The target is the tail assembly protein from Phobosvirus.

Target sequence: MTDNLEGVKVTVSDARAAGFCAAGMVKYLKDRGLSYRTLRDEGFDAAHLASFGDANFDKAVEVAVARTTAAQGADQ

Starting antibody Fv, with heavy (HC) and light (LC) chains each numbered sequentially: VH: EVQLVESGGNLVQPGGSLRLSCEVSGFPSIFYRDSWVRQAPGQGLEWLSIILVLDITNYAESVKDRFTISRPDSKNTLYLQMNSLRAEDTGTYFCARLPFGSPSRRAVWGQGTTVTVSS VL: DIQMTQSPSSLSASVGDRVTITCQASQDINNYLNWYQQKPGKAPKLLIYGASNLETGVSSKFSGSGSGTHFTLTISSLQPEDIATYYCQQASINPFSFGGGTKVEIK

Modelled complex:
């Protein structure tokens, strides 16, 4: 099938599950040229976040990939 | 049981070029970051280059514009093209596969290949 | 780029001694720090990841602690097989830089 980052969106829920607190997320994203509003309303492409080489973004991507994989398995 | 094996290290004159290869056994994964790290004789580890998701690359300032990292066509091979080699590029070159960002993940290293830049 | 300052650069201790090596980051790296052991002529071997997590198959004589900018690696009882150079590496943001290394010897 496609690789496990293709079509995967990182949501605010994924970021919280990865250990981000709400207050910290706004500043952390802004400092890196990203918008909390975008995360809240749309989510970020997992591949885009992974391209930063940032360990905290990578944790959030990992959570989103695991969630997406589990949902696909449950479709059986 | 991922294993990395470097090759292509050789004796080369200053100003010369050399291409190192790193063969990865096991499954390719877009979750890994592949790097080149070198160690001059008697010196510490120096991170040189990384290729990230979406083939985003980064280089140490000391090798920027002379070295190129690549991982073409999802093959199990990582390359380092080294041009305009200098005596200070002498050392052992390792490839490493670093796990995707999580502190719960482990890195895998190759055994190293030796590059000597000398007249 | 994040600079990693490792100390001491070398140490000499007796068999059975407790050895502590420190590593300081130029900025907050949370717990995203790895410790490696490198014996002469060999590739680095991962000992500790995430500041304090022992890698599979690594002796529990090794332990890591710290977060933020200050980290330690402890060898609880130094033995001849622990003669090596030890490196920290930050894994927070690329480039994932190394400390200068600590050469451990037995006197």
């Amino acid at each position: 099938m496609t690789d496990n980052l293709e079509g995967v969106k990182v949501t605010v829920s994924d970021a919280r599950a990865a250990g981000f607190c709400a207050a910290g997320m706004v500043k952390y994203l802004k400092d890196r040229g990203l918008s909390y509003r975008t995360l809240r309303d749309e989510g970020f492409d997992a591949a885009h976040l992974a391209s930063f080489g940032d360990a905290n973004f990578d944790k959030a991507v990992e959570v989103a990939v695991a969630r997406t994989t589990a949902a696909q398995g449950a479709d059986q | 049981e991922v294993q990395l094996v470097e090759s292509g290290g050789n004796l080369v004159q200053p100003g010369g070029s050399l291409r190192l290869s790193c063969e990865v056994s096991g499954f390719p994964s877009i979750f890994y970051r592949d790097s080149w790290v070198r160690q001059a004789p008697g010196q510490g580890l120096e991170w040189l280059s990384i290729i990230l998701v979406l083939d985003i690359t980064n280089y140490a300032e000391s090798v920027k514009d002379r070295f190129t990292i690549s991982r073409p066509d999802s093959k199990n091979t990582l390359y380092l093209q080294m041009n305009s080699l200098r005596a200070e590029d002498t050392g052992t070159y390792f490839c490493a596969r670093l796990p995707f960002g999580s502190p719960s993940r482990r890195a895998v290293w190759g055994q190293g290949t030796t590059v000597t830049v000398s007249s | 780029d994040i600079q990693m300052t490792q100390s001491p650069s070398s140490l000499s201790a007796s068999v059975g001694d407790r050895v502590t090596i420190t590593c300081q980051a130029s900025q907050d790296i949370n717990n995203y720090l790895n410790w490696y052991q490198q014996k002469p002529g060999k590739a680095p071997k991962l000992l500790i990841y995430g500041a304090s997590n022992l890698e599979t198959g690594v002796s529990s004589k090794f332990s890591g602690s710290g977060s933020g900018t200050h980290f330690t690696l402890t060898i609880s009882s130094l033995q001849p097989e622990d003669i090596a150079t030890y490196y920290c590496q930050q894994a927070s943001i690329n480039p994932f830089s190394f400390g200068g290394g600590t050469k451990v010897e037995i006197k």

Every structure and binding outcome here is computed, not measured.

## Mutant 1: HC 56

Changing HC isoleucine 56 to valine makes the predicted interaction stronger. Ile56 only grazes target Ser51, while the shorter valine settles against it, suggesting a better fit, although two contacts elsewhere disappear. The edit is kept.

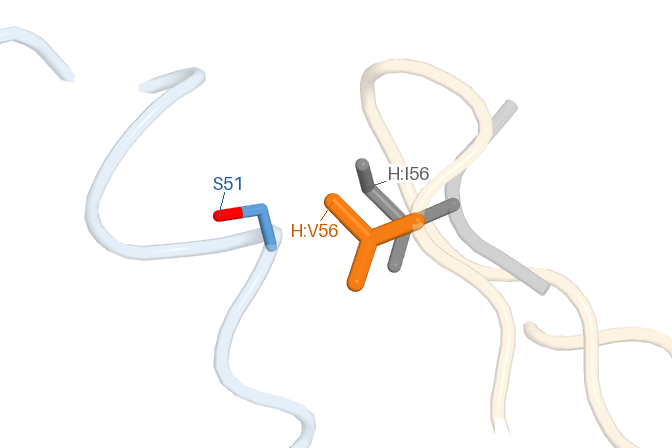
HC isoleucine 56 to valine beside target Ser51, with the old side chain gray, the new one orange and the target blue. These views use one predicted model apiece and draw its polar contacts as dashes; the text follows the consensus of the predictions, so the two can differ.

## Mutant 2: LC 32

LC tyrosine 32 to serine severely impairs predicted binding compared with the best design so far. The CDR-L1 ring rests on target Ala55, and serine probably cannot cover that surface. The mutant has no reliable placement, so tyrosine stays.

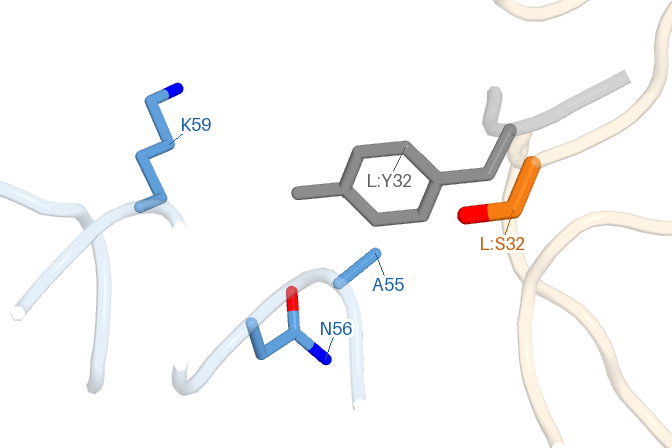
LC tyrosine 32 to serine, overlaid on the earlier pose near target Ala55, Asn56 and Lys59.

## Mutant 3: HC 30 and 52

With HC isoleucine 30 to leucine and HC leucine 52 to isoleucine, the binder is predicted to bind less tightly. Ile30 has no stable contact, while Leu52 lies against target Gly53, where different branching might fit poorly. The new pose is uncertain and neither edit is isolated; both are dropped.

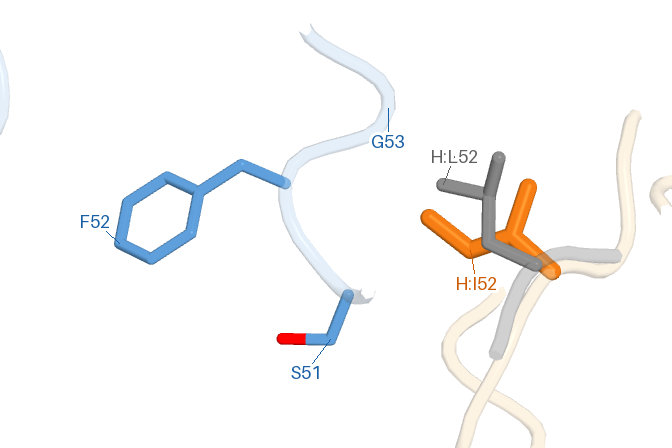
HC leucine 52 to isoleucine near target Ser51, Phe52 and Gly53.

## Mutant 4: LC 92

The computed outcome of LC serine 92 to leucine is essentially no change. Both residues make a backbone-to-backbone hydrogen bond with target Ala55, which likely explains why the side chain matters little. Serine stays.

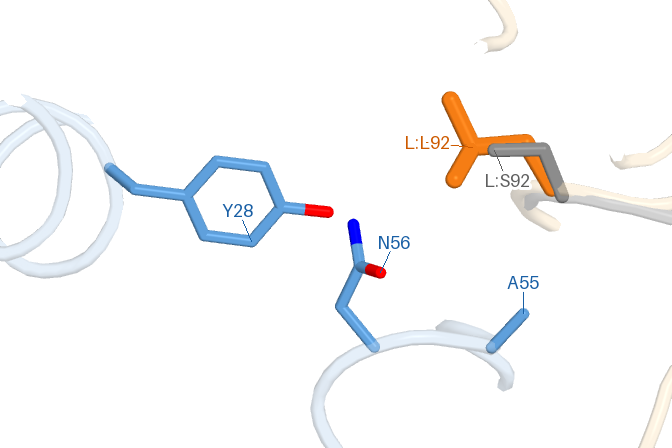
LC serine 92 to leucine near target Tyr28, Ala55 and Asn56.

## Mutant 5: HC 53

Grafting HC valine 53 to proline onto the best design so far improves its modelled grip. Valine touches target Ala47, Ala50 and Ser51; proline touches Leu5 and Ala50. HC Leu54 also gains target His48, and LC Tyr32 gains target Asn56. Proline restricts the backbone and may hold CDR-H2 in a useful shape. It carries forward.

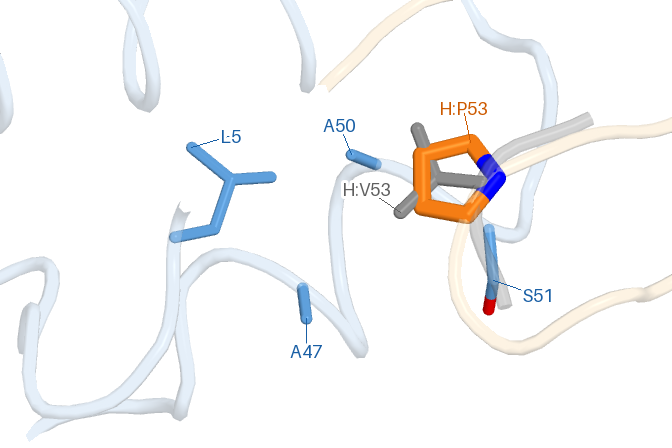
HC valine 53 to proline among target Leu5, Ala47, Ala50 and Ser51.

## Mutant 6: HC 33 and LC 94

For HC arginine 33 to glycine with LC asparagine 94 to arginine, the predicted effect is strongly unfavorable. Arg33 forms a salt bridge with target Asp58, and Asn94 hydrogen-bonds to the backbone of target Phe52 and Gly53. Glycine cannot make that bridge and arginine may crowd the loop, but with no dependable pose the cause is unresolved. Neither is kept.

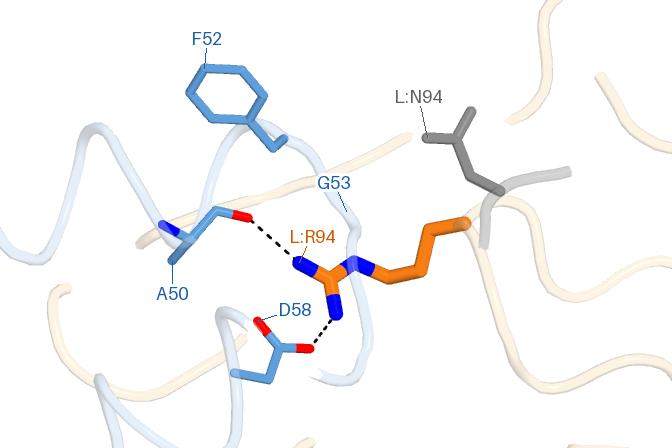
LC asparagine 94 to arginine near target Ala50, Phe52, Gly53 and Asp58.

## Mutant 7: HC 33

HC arginine 33 to tyrosine makes the predicted interaction neither stronger nor weaker. The salt bridge gives way to hydrogen bonds with target Asp58 and the Ala50 backbone, plus packing against Gly53 and Asp58, while some contacts elsewhere fade. A positive charge thus seems optional if Asp58 still has a partner. Arginine stays.

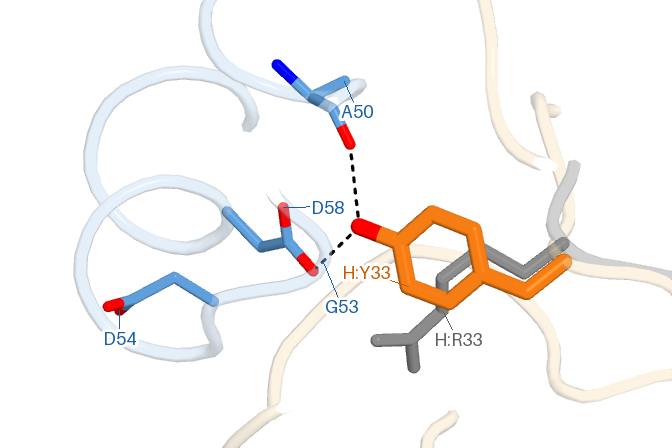
HC arginine 33 to tyrosine among target Ala50, Gly53, Asp54 and Asp58.

## Mutant 8: HC 31 and LC 94

Pairing HC phenylalanine 31 to valine with LC asparagine 94 to valine improves predicted binding. Phe31 touches target Asn4, Leu5 and Val65; Val31 keeps Leu5 and hydrogen-bonds to Asn4 through its backbone. Val94 loses the bond to target Phe52 but keeps the backbone bond to Gly53 and now nestles against it. Compact side chains may suit both spots, though the credit cannot be divided. Both carry forward.

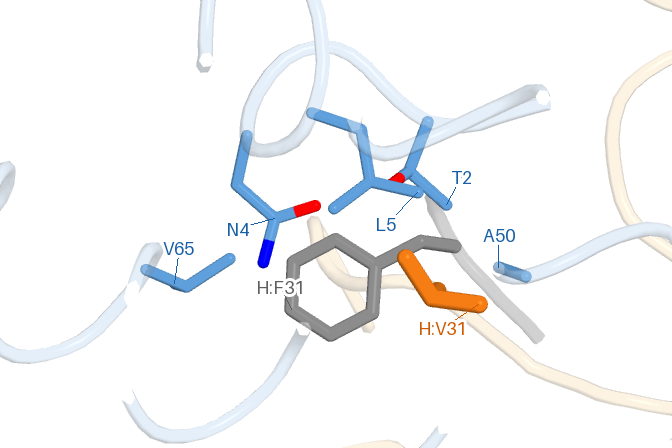
HC phenylalanine 31 to valine near target Asn4, Leu5 and Val65.

## Mutant 9: HC 54, 56, 100 and LC 93

With HC leucine 54 to isoleucine, HC valine 56 to leucine, HC phenylalanine 100 to tryptophan and LC isoleucine 93 to asparagine, the binder is predicted to bind far less tightly. All four originals touch the target: Leu54 at Met1, Ala47 and His48, Val56 at Ser51, Phe100 at Val61, and Ile93 at Asp54. Disturbing them together may spoil the fit, but no trustworthy pose emerges to show how. All are discarded.

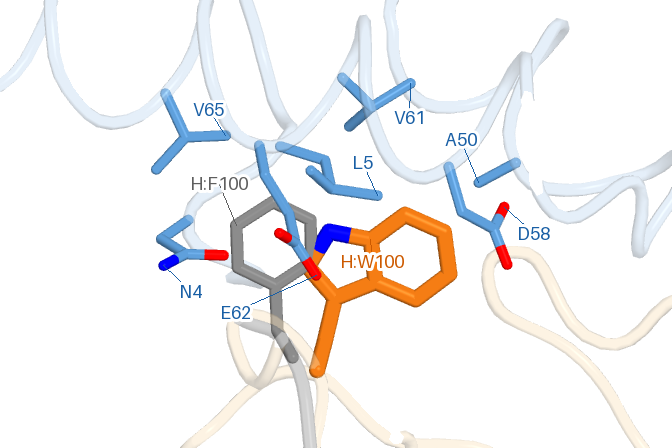
HC phenylalanine 100 to tryptophan near target Leu5, Asp58, Val61 and Val65.

## Mutant 10: HC 102

The modelled outcome of HC serine 102 to threonine is about the same binding. Either residue only brushes target Glu62, so the added methyl probably has little to do. HC Val31 loses its bond to target Asn4 without evident cost. Serine stays.

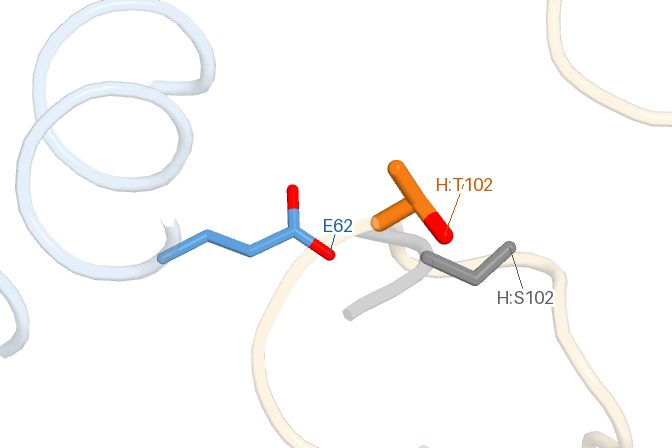
HC serine 102 to threonine beside target Glu62.

## Mutant 11: HC 100

Putting HC phenylalanine 100 to aspartate into the best design so far greatly loosens its predicted grip. Phe100 leans on target Val61, whereas the mutant cannot be placed with confidence. Aspartate likely removes hydrophobic contact and brings negative charge near target Asp58 and Glu62. It is dropped.

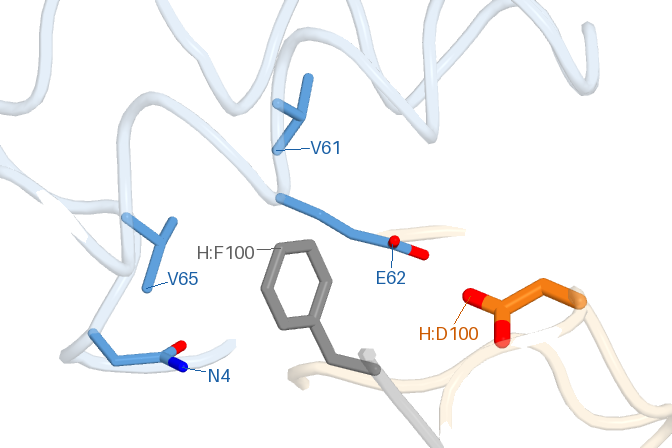
HC phenylalanine 100 to aspartate, overlaid on the earlier pose near target Val61, Glu62 and Val65.

## Mutant 12: HC 100, 102, 105 and LC 96

For HC phenylalanine 100 to isoleucine, HC serine 102 to threonine, HC arginine 105 to lysine and LC phenylalanine 96 to tyrosine, the predicted effect is favorable. Position 100 stays hydrophobic but trades target Val61 for Asp58. Phe96 merely skims target Gly53, while Tyr96, with its added hydroxyl, hydrogen-bonds to that backbone. Position 102 still just brushes target Glu62, and 105 has no lasting contact before or after. Ile100 and Tyr96 are the likelier contributors, but neither is isolated. All four carry forward.

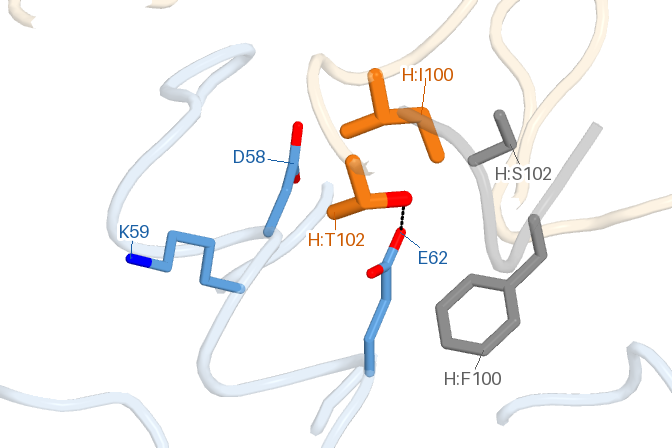
HC phenylalanine 100 to isoleucine and serine 102 to threonine near target Asp58, Lys59 and Glu62, with the old binder overlaid on the new pose.

## Mutant 13: HC 52

HC leucine 52 to tyrosine makes the predicted interaction much weaker. Leucine sits against target Ser51 and Gly53; tyrosine instead contacts and hydrogen-bonds to Asp58. The pose shifts, with HC Pro53 losing target Ala50 and HC Leu54 exchanging target Ala47 and His48 for Leu5. The ring seems too large to keep CDR-H2 seated, so leucine stays.

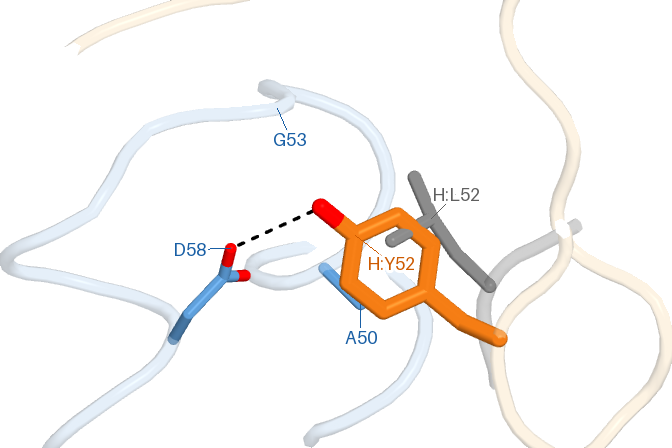
HC leucine 52 to tyrosine near target Ala50, Gly53 and Asp58, with the old binder overlaid on the new pose.

## Mutant 14: HC 103 and LC 93

Combining HC proline 103 to serine with LC isoleucine 93 to serine doesn't move predicted binding. Neither residue at 103 holds a target contact. Ile93 rests on target Asp54, while serine only grazes Gly53, so that packing looks dispensable. Neither edit is kept.

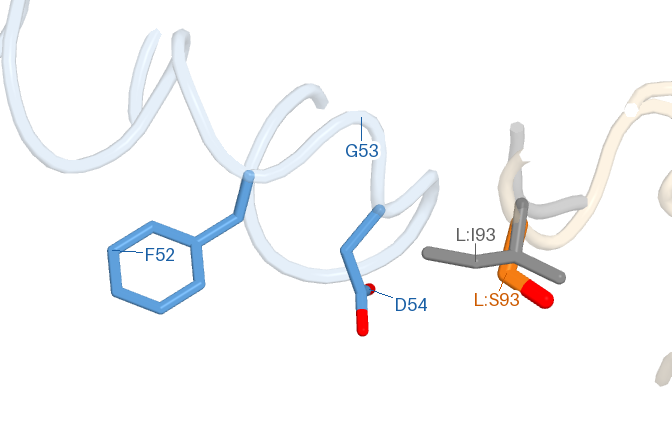
LC isoleucine 93 to serine near target Phe52, Gly53 and Asp54.

## Mutant 15: HC 30 and 101

With HC isoleucine 30 to threonine and HC glycine 101 to leucine, the binder is predicted to bind about as tightly. Position 30 swaps packing against target Asn4 for a hydrogen bond to the Asp3 backbone. Leu101 reaches target Glu62 and Val65, which glycine did not, and HC Thr102 gains a backbone bond to Glu62. These added contacts don't explain the flat result. Neither edit is kept.

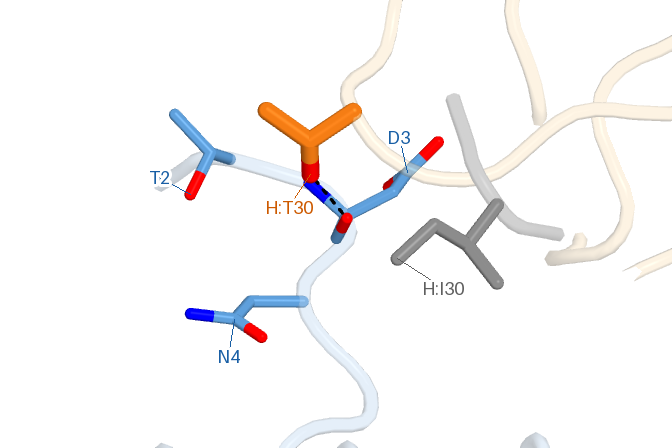
HC isoleucine 30 to threonine near target Thr2, Asp3 and Asn4, with the old binder overlaid on the new pose.

## Mutant 16: HC 30

The computed outcome of HC isoleucine 30 to threonine alone is no real change. A hydrogen bond to target Asn4 replaces packing against it, apparently an even trade. Isoleucine stays.

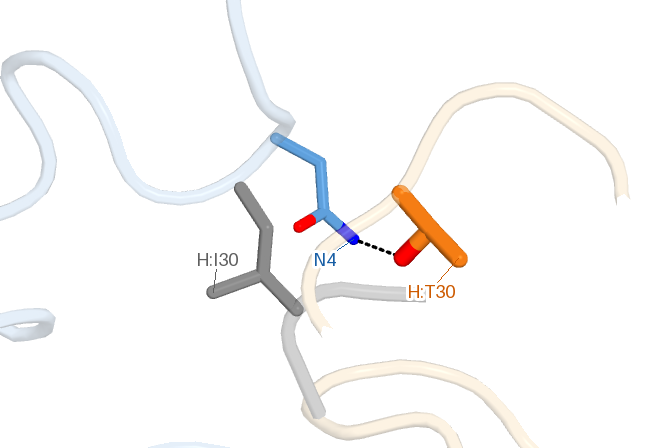
HC isoleucine 30 to threonine beside target Asn4, with the old binder overlaid on the new pose.

## What this target wants

Mutant 12 is the overall best: VH: EVQLVESGGNLVQPGGSLRLSCEVSGFPSIVYRDSWVRQAPGQGLEWLSIILPLDVTNYAESVKDRFTISRPDSKNTLYLQMNSLRAEDTGTYFCARLPIGTPSKRAVWGQGTTVTVSS VL: DIQMTQSPSSLSASVGDRVTITCQASQDINNYLNWYQQKPGKAPKLLIYGASNLETGVSSKFSGSGSGTHFTLTISSLQPEDIATYYCQQASIVPYSFGGGTKVEIK

It carries HC Val31, Pro53, Val56, Ile100, Thr102 and Lys105, plus LC Val94 and Tyr96. Its predicted binding is far better than the start's, with moderate confidence in the interface.

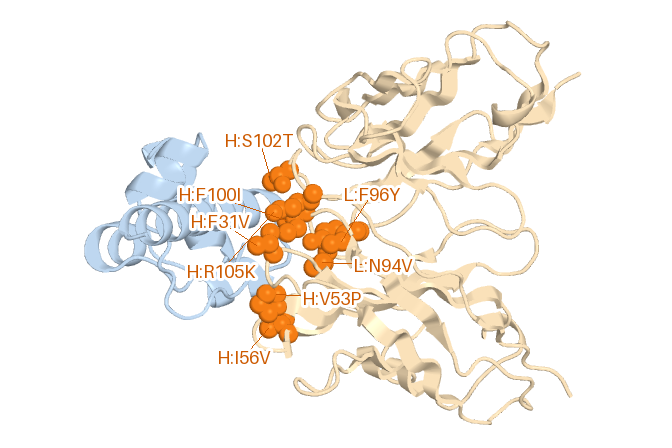
The final complex, with the target pale blue, the binder pale orange and changed side chains as orange spheres.

The predictions favor compact hydrophobic residues against target Ala47 through Gly53, supplied by HC Leu52, Pro53, Leu54 and Val56. The target's Gly53 backbone takes hydrogen bonds from LC Val94 and Tyr96, and the Ala55 backbone from LC 92, where serine or leucine serves. LC Tyr32 covers target Ala55, Asn56 and Lys59. Target Asp58 suits a long hydrogen-bond donor at HC 33, arginine or tyrosine, with a hydrophobic neighbor at HC 100.

The models argue against shrinking LC 32 to serine, putting tyrosine at HC 52 or placing negative charge at HC 100. HC 30, HC 102 and LC 93 appear tolerant of small polar residues, and extra contacts alone do not guarantee better predicted binding.